# Antibody Fv designs against Reinekea SdhE

The target is the FAD assembly factor SdhE from Reinekea, possibly just one domain of it. The site is a largely helical surface with both hydrophobic and charged side chains.

Target sequence: MLELDVILLPFTEKRYRDLSPEDQRDYHALINCEDQDLFNWFMEKAVCPDPSIRRMVNLVLEHARQG

Starting Fv: VH: QVQLQESGPGLVKPSETLSLTCTVSGGSVSSSYYVWGWIRQPPGKGLEWIGSINSKRKTSYNPSLKSRVTISVDTSKNQFSLKMNSMTAADTAVYYCARQKLVLETGGGPTIGFYFDYWGQGTLVTVSS VL: QSALTQPPSVSGAPGQRVAISCTGSSANIGGVYGVHWYQQLPRTAPKLLIYGNSNRASGVPDRFSGSQSGTSASLVITGLQPEDEADYFCQSGDSSLGAEVFGTGTKVTVL

Computed backbone of the complex, before any changes:
């Protein structure tokens, strides 16, 4: 989805390199999720059950809202 | 200030391929913050989205046109392009390129969506023998 | 045909209020997608007026306002001016089509 790319790519470009190795692995887990799940999580229509992925969703949303 | 300008032939014969290019100045087609789109408008009629492309060459197309549309990007020239095969008289329209930006809001309830914040001036394409 | 329906025309005298409706469905306006509005003066490109239901684009007078409720949205022009005579289009994403959709368009006539 083009919407997801506009949300995710700026985070990848600006924040990814500064993440810990653990956070980078969790980010990779996030971006490998299904597009519909990502869309529902970013729109806050659902909450991701995995706490580590949920934390990454919140970091990405915080970045997207700043910008 | 970002500016977009369409270029290409104004006359296309039936069954031939339309090829249009949009040149972007004051901004970059490589930006991950934006998406680049094509919209058309038959004379005296409404607007129809054709398709869009991002800097990673991911595309989205209007399902009614998808079988005959290809959108591409050339980052070295700061351009993106439209090809539409099998043109007919029904494809006669003004063709616009535009920049798309995402709104993502919270607080009053979540809102998402692409809007077209900068448009080219348009180019008329007539399909005639 | 179009997933977003607008009245073909509305009219008002200078200084009056006009409202333009945009009716969609749960796949677009009634879901999570915002509504955006464009003004098209004769023989010109569309120009963004409102994005995300109610945000005015830069340089747009505050006599233009937008709102959304249920599966419908509205563009309101107060203090109608002669230069507001134009075509107006709403636009939204649509999850069932996987597409961007424009409304059918409304001609505003200033009497």

The Fv sits against target L2, V6, I7, L9, P10, F39 and M43, with E3, D5, E13, K45 and R65 among them. Numbering is sequential along each chain, with no antibody scheme. All structures and outcomes here come from computed models, and none is measured. Each design is built on and compared with the reference, the best design so far, which is initially the starting Fv.

## 1. Heavy N54L + K58S + I112F, light G93F

Heavy N54 and K58 both touch target L2 and hold D5, by a hydrogen bond and a salt bridge respectively. Heavy I112 lies against target E3, F39 and M43, while light G93 has no steady partner.

This variant is predicted to bind worse. Heavy F112 keeps the isoleucine's partners, and light F93 only grazes target E3. Heavy S58 hydrogen-bonds to target D5, but L54 can only rest against it, so weaker polar pairing may contribute.

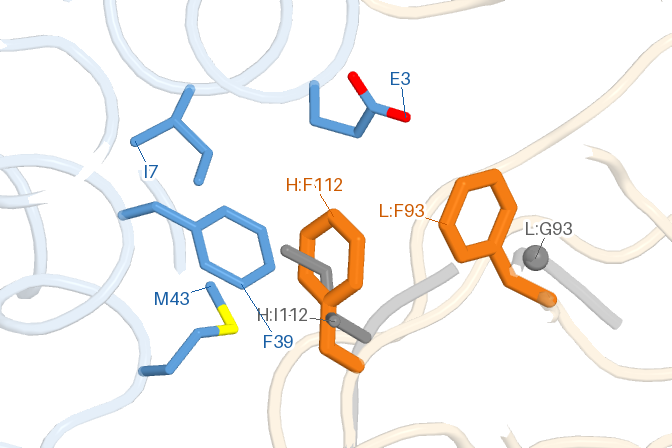
Heavy I112F + light G93F beside target E3, I7, F39 and M43, with old side chains gray, new ones orange and target residues blue. Each close-up shows one of several predicted models, with close polar atoms joined by dashes; only those that persist from model to model count as bonds in the text.

## 2. Heavy Y33T + S52P + F114L

In the heavy chain, Y33 rests on target P10, S52 grazes target L2, and F114 covers target L2, E3 and V6.

Given these replacements, predicted binding drops. Heavy T33 retains target P10 and heavy P52 settles against target L2, but heavy L114 misses target V6. Leucine may cover this patch less well than an aromatic ring.

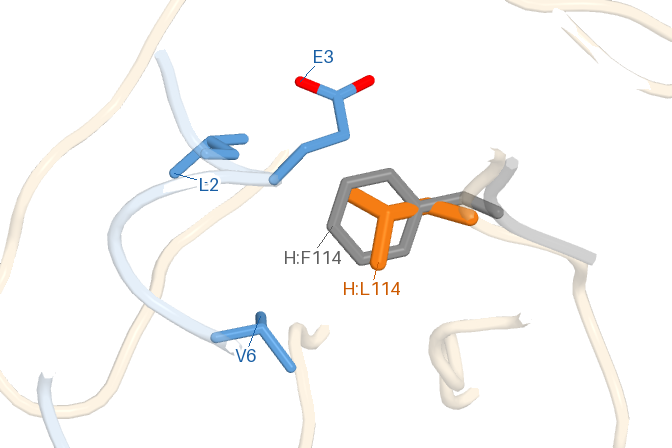
Heavy F114L with target L2, E3 and V6.

## 3. Heavy V35P + T111S

Heavy V35 lightly touches target L2 and V6, and heavy T111 brushes target M43.

For this variant, predicted affinity falls. Heavy P35 meets target V6, but heavy S111 has no steady contact. Heavy L102 loses target E3 and heavy P110 loses target M43, suggesting a shift in CDR-H3.

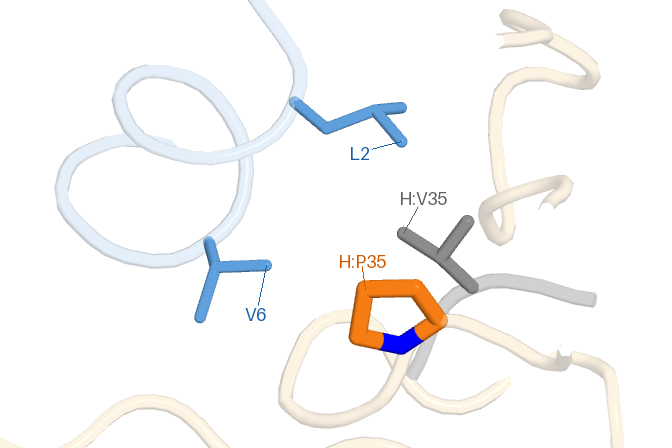
Heavy V35P with target L2 and V6.

## 4. Heavy K56W + L104I, light V32T

Heavy K56 lies on target L9, heavy L104 on target I7, and light V32 on target F39 and K45.

The change seems to hurt predicted binding. Both heavy replacements keep their partners, while light T32 loses target F39 and heavy I112 loses target E3. A hydroxyl may suit the ring of F39 less than valine's methyl does.

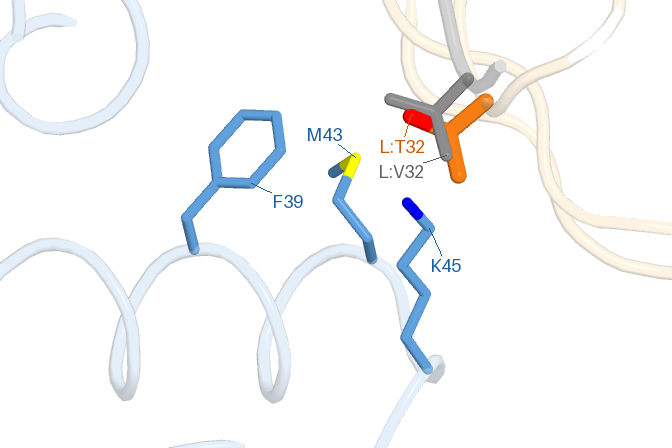
Light V32T with target F39, M43 and K45.

## 5. Heavy N54S + T111Y

Heavy N54 touches target L2 and hydrogen-bonds to D5. Heavy T111 is at the edge of target M43.

The variant is predicted to bind better and becomes the reference. Heavy S54 keeps the bond to target D5 with a shorter side chain. Heavy Y111 still only brushes target M43, and heavy P110 loses that contact, so the contacts do not explain the gain.

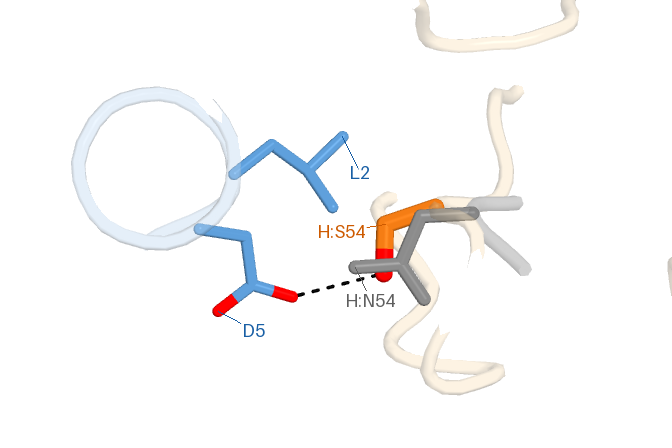
Heavy N54S with target L2 and D5.

## 6. Heavy K56L + T59D + F114R, light Y33H

Heavy K56 contacts target L9, heavy T59 grazes target L2, and heavy F114 spans target L2, E3 and V6. Light Y33 just reaches target E3.

With these replacements, predicted binding drops sharply, and the complex cannot be modelled reliably. Placing charged arginine against target L2 and V6 is one plausible cause.

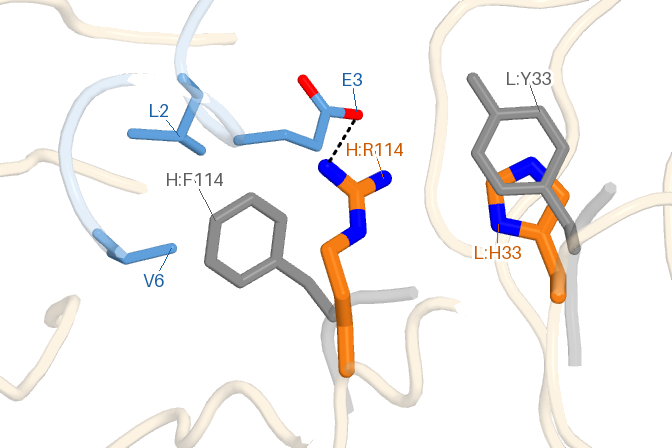
Heavy F114R + light Y33H with target L2, E3 and V6.

## 7. Heavy S32M + Y34W + V35M

Heavy S32 sits on target L9 and P10 and hydrogen-bonds to E13. Heavy Y34 skims target V6, and heavy V35 now contacts target L2.

Predicted affinity falls far below the reference, with no dependable binding geometry. All three side chains grow, which may crowd CDR-H1, and methionine cannot reproduce serine's hydrogen bond.

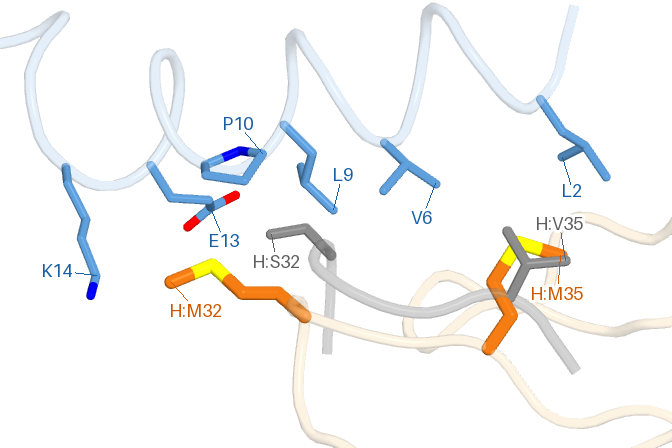
Heavy S32M + V35M with target L2, V6, L9, P10, E13 and K14.

## 8. Heavy I112M, light G31P + Y33R + N55K

Heavy I112 contacts target E3, F39 and M43. Light Y33 grazes target E3, and light G31 and N55 have no steady partners.

The change seems to help in the model, and this design becomes the reference. Light R33 forms a salt bridge with target E3 and lies against F39. Flexible heavy M112 adds target I7, while light P31 and K55 make no steady contact. Heavy L104 and T106 also gain target M43, and T106 hydrogen-bonds to target E44. Charge pairing and fuller packing are likely contributors, though neither is isolated.

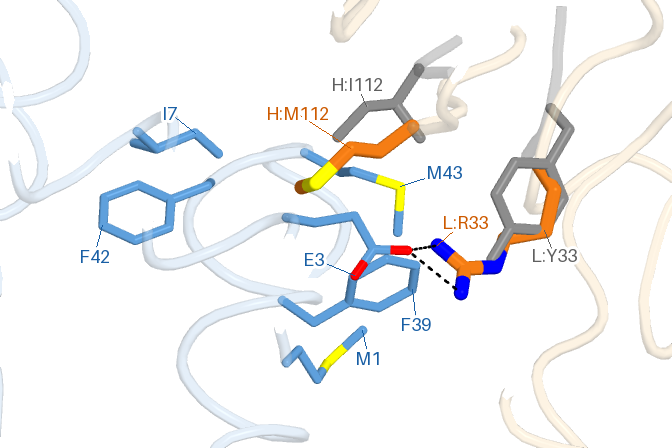
Heavy I112M + light Y33R with target E3, I7, F39 and M43.

## 9. Heavy V35L + M112L, light R33Y

Heavy V35 touches target L2, and heavy M112 spans target E3, I7, F39 and M43. Light R33 pairs with target E3 and rests on F39.

This variant is predicted to bind far worse. Heavy L35 adds target V6, but heavy L112 keeps only target F39 and M43, and light Y33 cannot form the salt bridge. Losing both holds on target E3 probably matters.

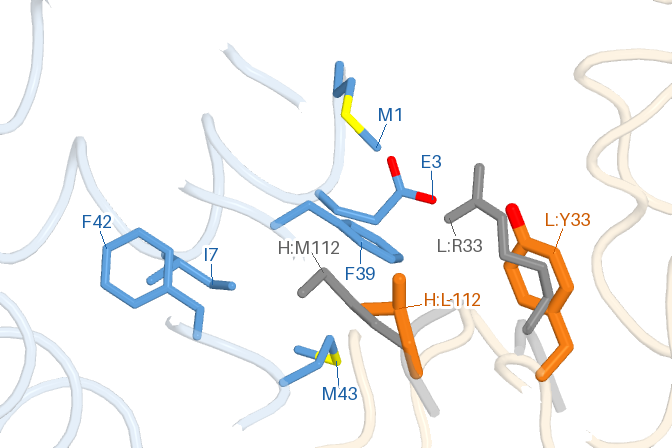
Heavy M112L + light R33Y with target E3, I7, F39 and M43.

## 10. Heavy S54N + G108S, light G34A

Heavy S54 hydrogen-bonds to target D5. Neither heavy G108 nor light G34 has a steady target contact.

Given these replacements, predicted binding rises, making this the reference. Restored heavy N54 touches target L2 without the D5 bond, and light V32 gains target M43 and K45. Heavy S108 and light A34 remain without steady partners, but replacing glycines may stiffen their loops.

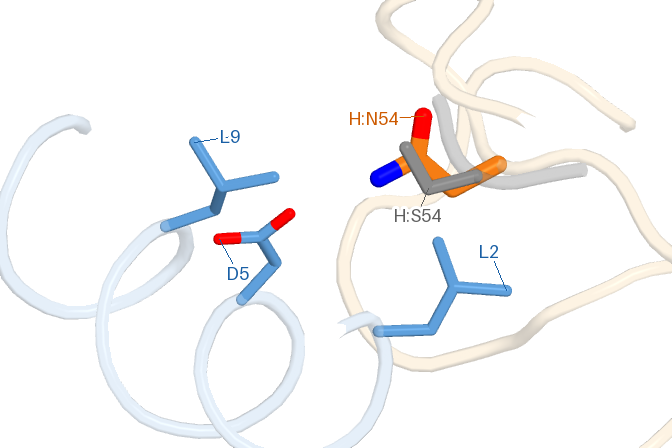
Heavy S54N with target L2, D5 and L9.

## 11. Heavy L104F + E105V + G107P + F114I

In CDR-H3, L104 lies on target M43, E105 grazes it, and G107 brushes target M43 and E44. Heavy F114 covers target L2, E3 and V6.

For this variant, predicted affinity falls steeply, although heavy F104 reaches target I7, F42, M43, L61 and A64. Heavy I114 loses target V6, heavy V105 has no steady partner, and heavy P107 only skims target E44 and R65. The missing ring at heavy 114 or a proline-constrained loop may outweigh the added packing.

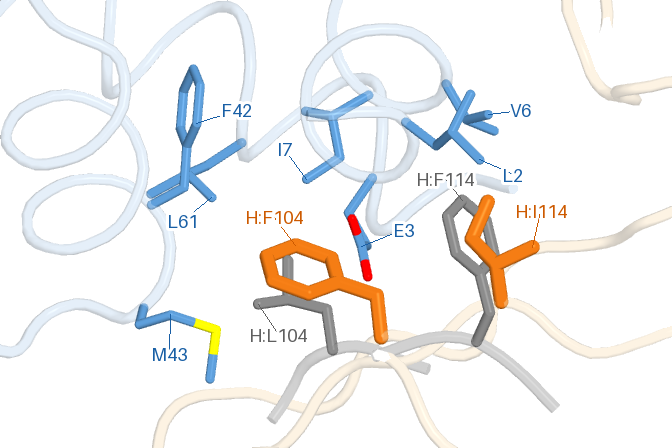
Heavy L104F + F114I with target L2, E3, V6, I7, F42, M43 and L61.

## 12. Heavy N54D + P110T + F114I

Heavy N54 touches target L2, heavy P110 lies on target M43 and K45, and heavy F114 contacts target L2, E3 and V6.

The change seems to hurt predicted binding badly, and no reliable arrangement emerges. Heavy D54 could repel target D5, while the other replacements remove a loop-shaping proline and an aromatic ring.

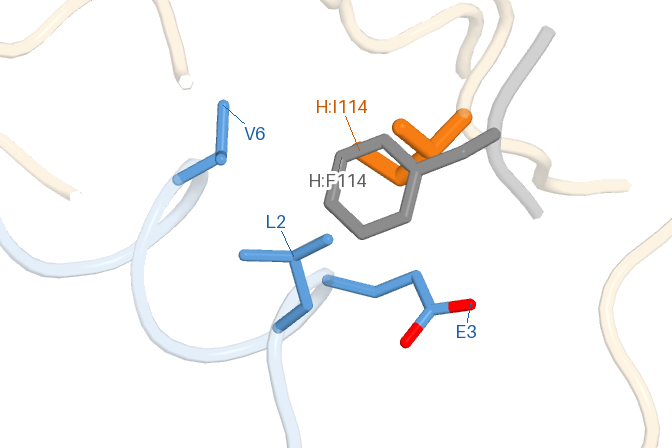
Heavy F114I with target L2, E3 and V6.

## 13. Heavy M112I, light R33Y + A34G

Heavy M112 contacts target E3, I7, F39 and M43, and light R33 engages target E3 and F39. Light A34 has no steady partner.

This return to three starting residues is predicted to bind far worse. Heavy I112 misses target I7, and light Y33 merely brushes target E3 and F39. A new backbone hydrogen bond from light P31 to target K45 apparently cannot offset the lost salt bridge and packing.

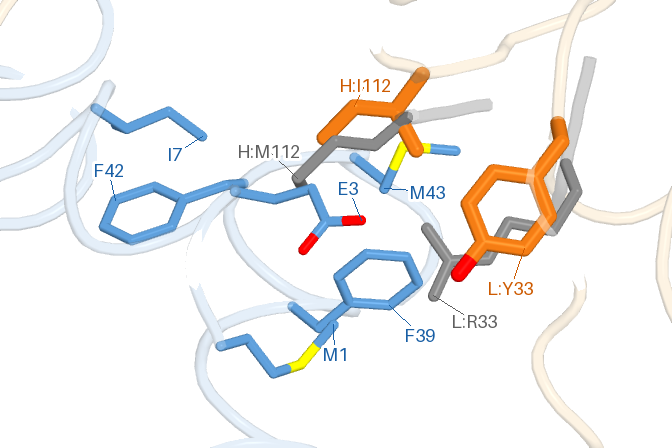
Heavy M112I + light R33Y with target E3, I7, F39 and M43.

## 14. Heavy R57G + M112I

Heavy R57 has no steady target contact, while heavy M112 spans target E3, I7, F39 and M43.

With this pair, predicted binding drops. Heavy I112 again misses target I7, heavy P110 and light V32 lose target M43, and light R33 loses target F39. The salt bridge survives, which may explain the smaller drop than in design 13. Methionine appears to fit better, though heavy G57 could also affect its own loop.

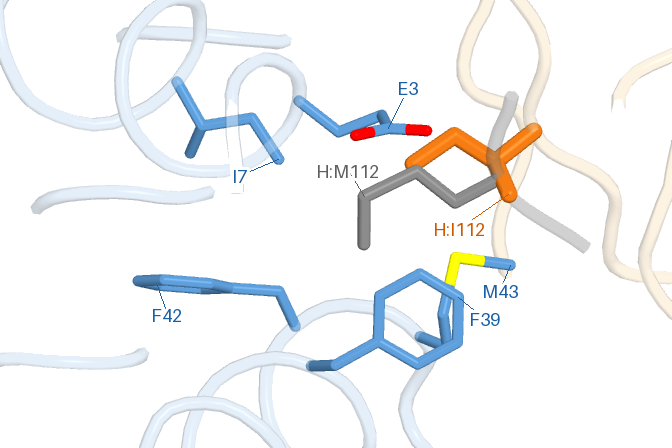
Heavy M112I with target E3, I7, F39, F42 and M43.

## 15. Heavy Y33S + M112T, light R33D

Heavy Y33 rests on target P10, heavy M112 contacts target E3, I7, F39 and M43, and light R33 engages target E3 and F39.

Predicted affinity falls far below the reference. Heavy S33 only skims target V6 and P10, and heavy T112 loses target E3 and I7. Light D33 has no steady contact and is probably repelled by target E3.

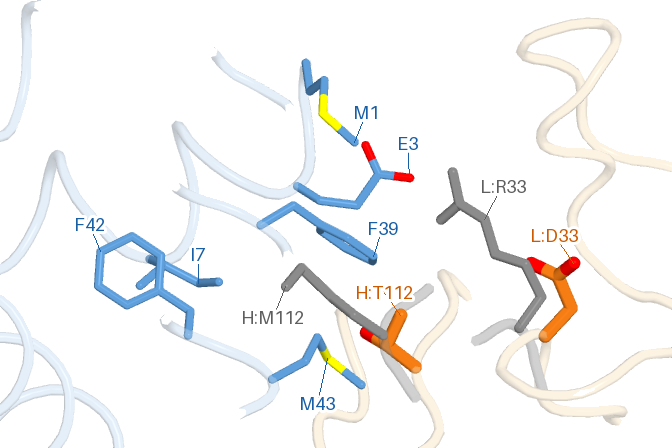
Heavy M112T + light R33D with target E3, I7, F39 and M43.

## 16. Heavy Y33F + L104T, light R33L

Heavy Y33 lies on target P10 and heavy L104 on target M43. Light R33 pairs with target E3 and touches F39.

The change seems to hurt greatly in the model, leaving the Fv's placement uncertain. Light L33 cannot pair with an acid, and heavy T104 offers less hydrophobic surface. Either could contribute, as could the hydroxyl missing from heavy F33.

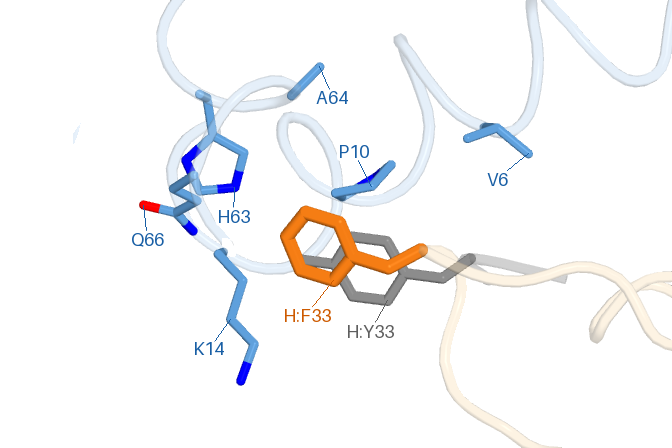
Heavy Y33F with target V6, P10, K14 and H63.

## 17. Heavy L104T + Y111S + F114L

Heavy L104 contacts target M43, heavy Y111 grazes it, and heavy F114 covers target L2, E3 and V6.

This variant is predicted to bind far worse. Heavy L114 retains only target E3, and heavy T106 loses target M43 and E44. Heavy T104 meets target I7 and makes a backbone hydrogen bond to R65, which also gains a salt bridge from heavy E105. These polar gains apparently fail to make up for the lost packing.

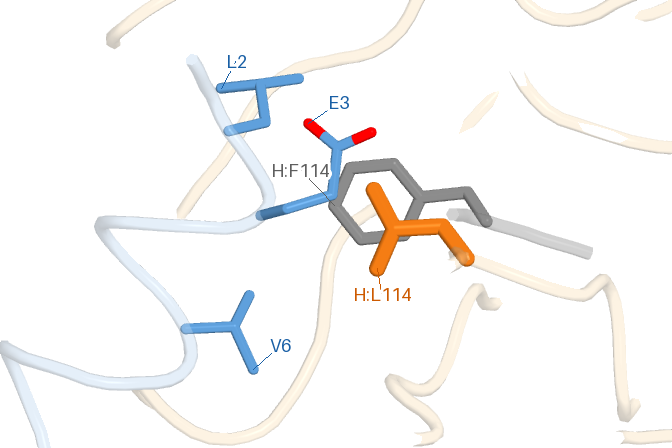
Heavy F114L with target L2, E3 and V6.

## The resulting Fv

Design 10 is the best overall, with a confidently modelled interface and far better predicted binding than the start. It carries heavy G108S + T111Y + I112M and light G31P + Y33R + G34A + N55K.

Final sequence: VH: QVQLQESGPGLVKPSETLSLTCTVSGGSVSSSYYVWGWIRQPPGKGLEWIGSINSKRKTSYNPSLKSRVTISVDTSKNQFSLKMNSMTAADTAVYYCARQKLVLETGSGPYMGFYFDYWGQGTLVTVSS VL: QSALTQPPSVSGAPGQRVAISCTGSSANIGPVRAVHWYQQLPRTAPKLLIYGNSKRASGVPDRFSGSQSGTSASLVITGLQPEDEADYFCQSGDSSLGAEVFGTGTKVTVL

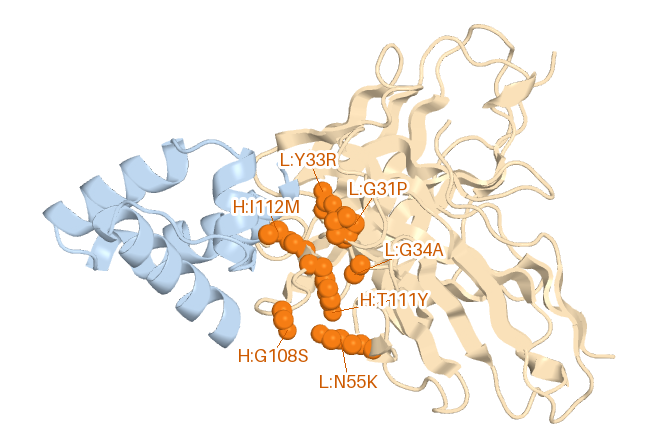
The final complex, with the target pale blue, the Fv pale orange and side chains that differ from the start as orange spheres.

## What this target wants

Every design changes several residues at once, so preferences at single positions are inferences.

The predictions favor a hydrophobic center: phenylalanine at heavy 114 over target L2 and V6, leucine at heavy 102 against target V6 and I7, and methionine at heavy 112 reaching target I7, F39 and M43. Heavy L104, heavy P110 and light V32 add nonpolar cover around target M43, and heavy Y33 covers target P10.

Around this center, they favor positive side chains opposite the target's acids, with light R33 at E3 and heavy K58 at D5. Small hydroxyl side chains supply hydrogen bonds, from heavy S32 to target E13 and from heavy T106 to target E44 and R65.

The predictions disfavor designs that replace heavy F114 or light R33, put a branched side chain at heavy 112, enlarge several CDR-H1 residues together, or add acids near target E3 and D5. New contacts elsewhere do not rescue predicted binding in the designs that weaken these central ones.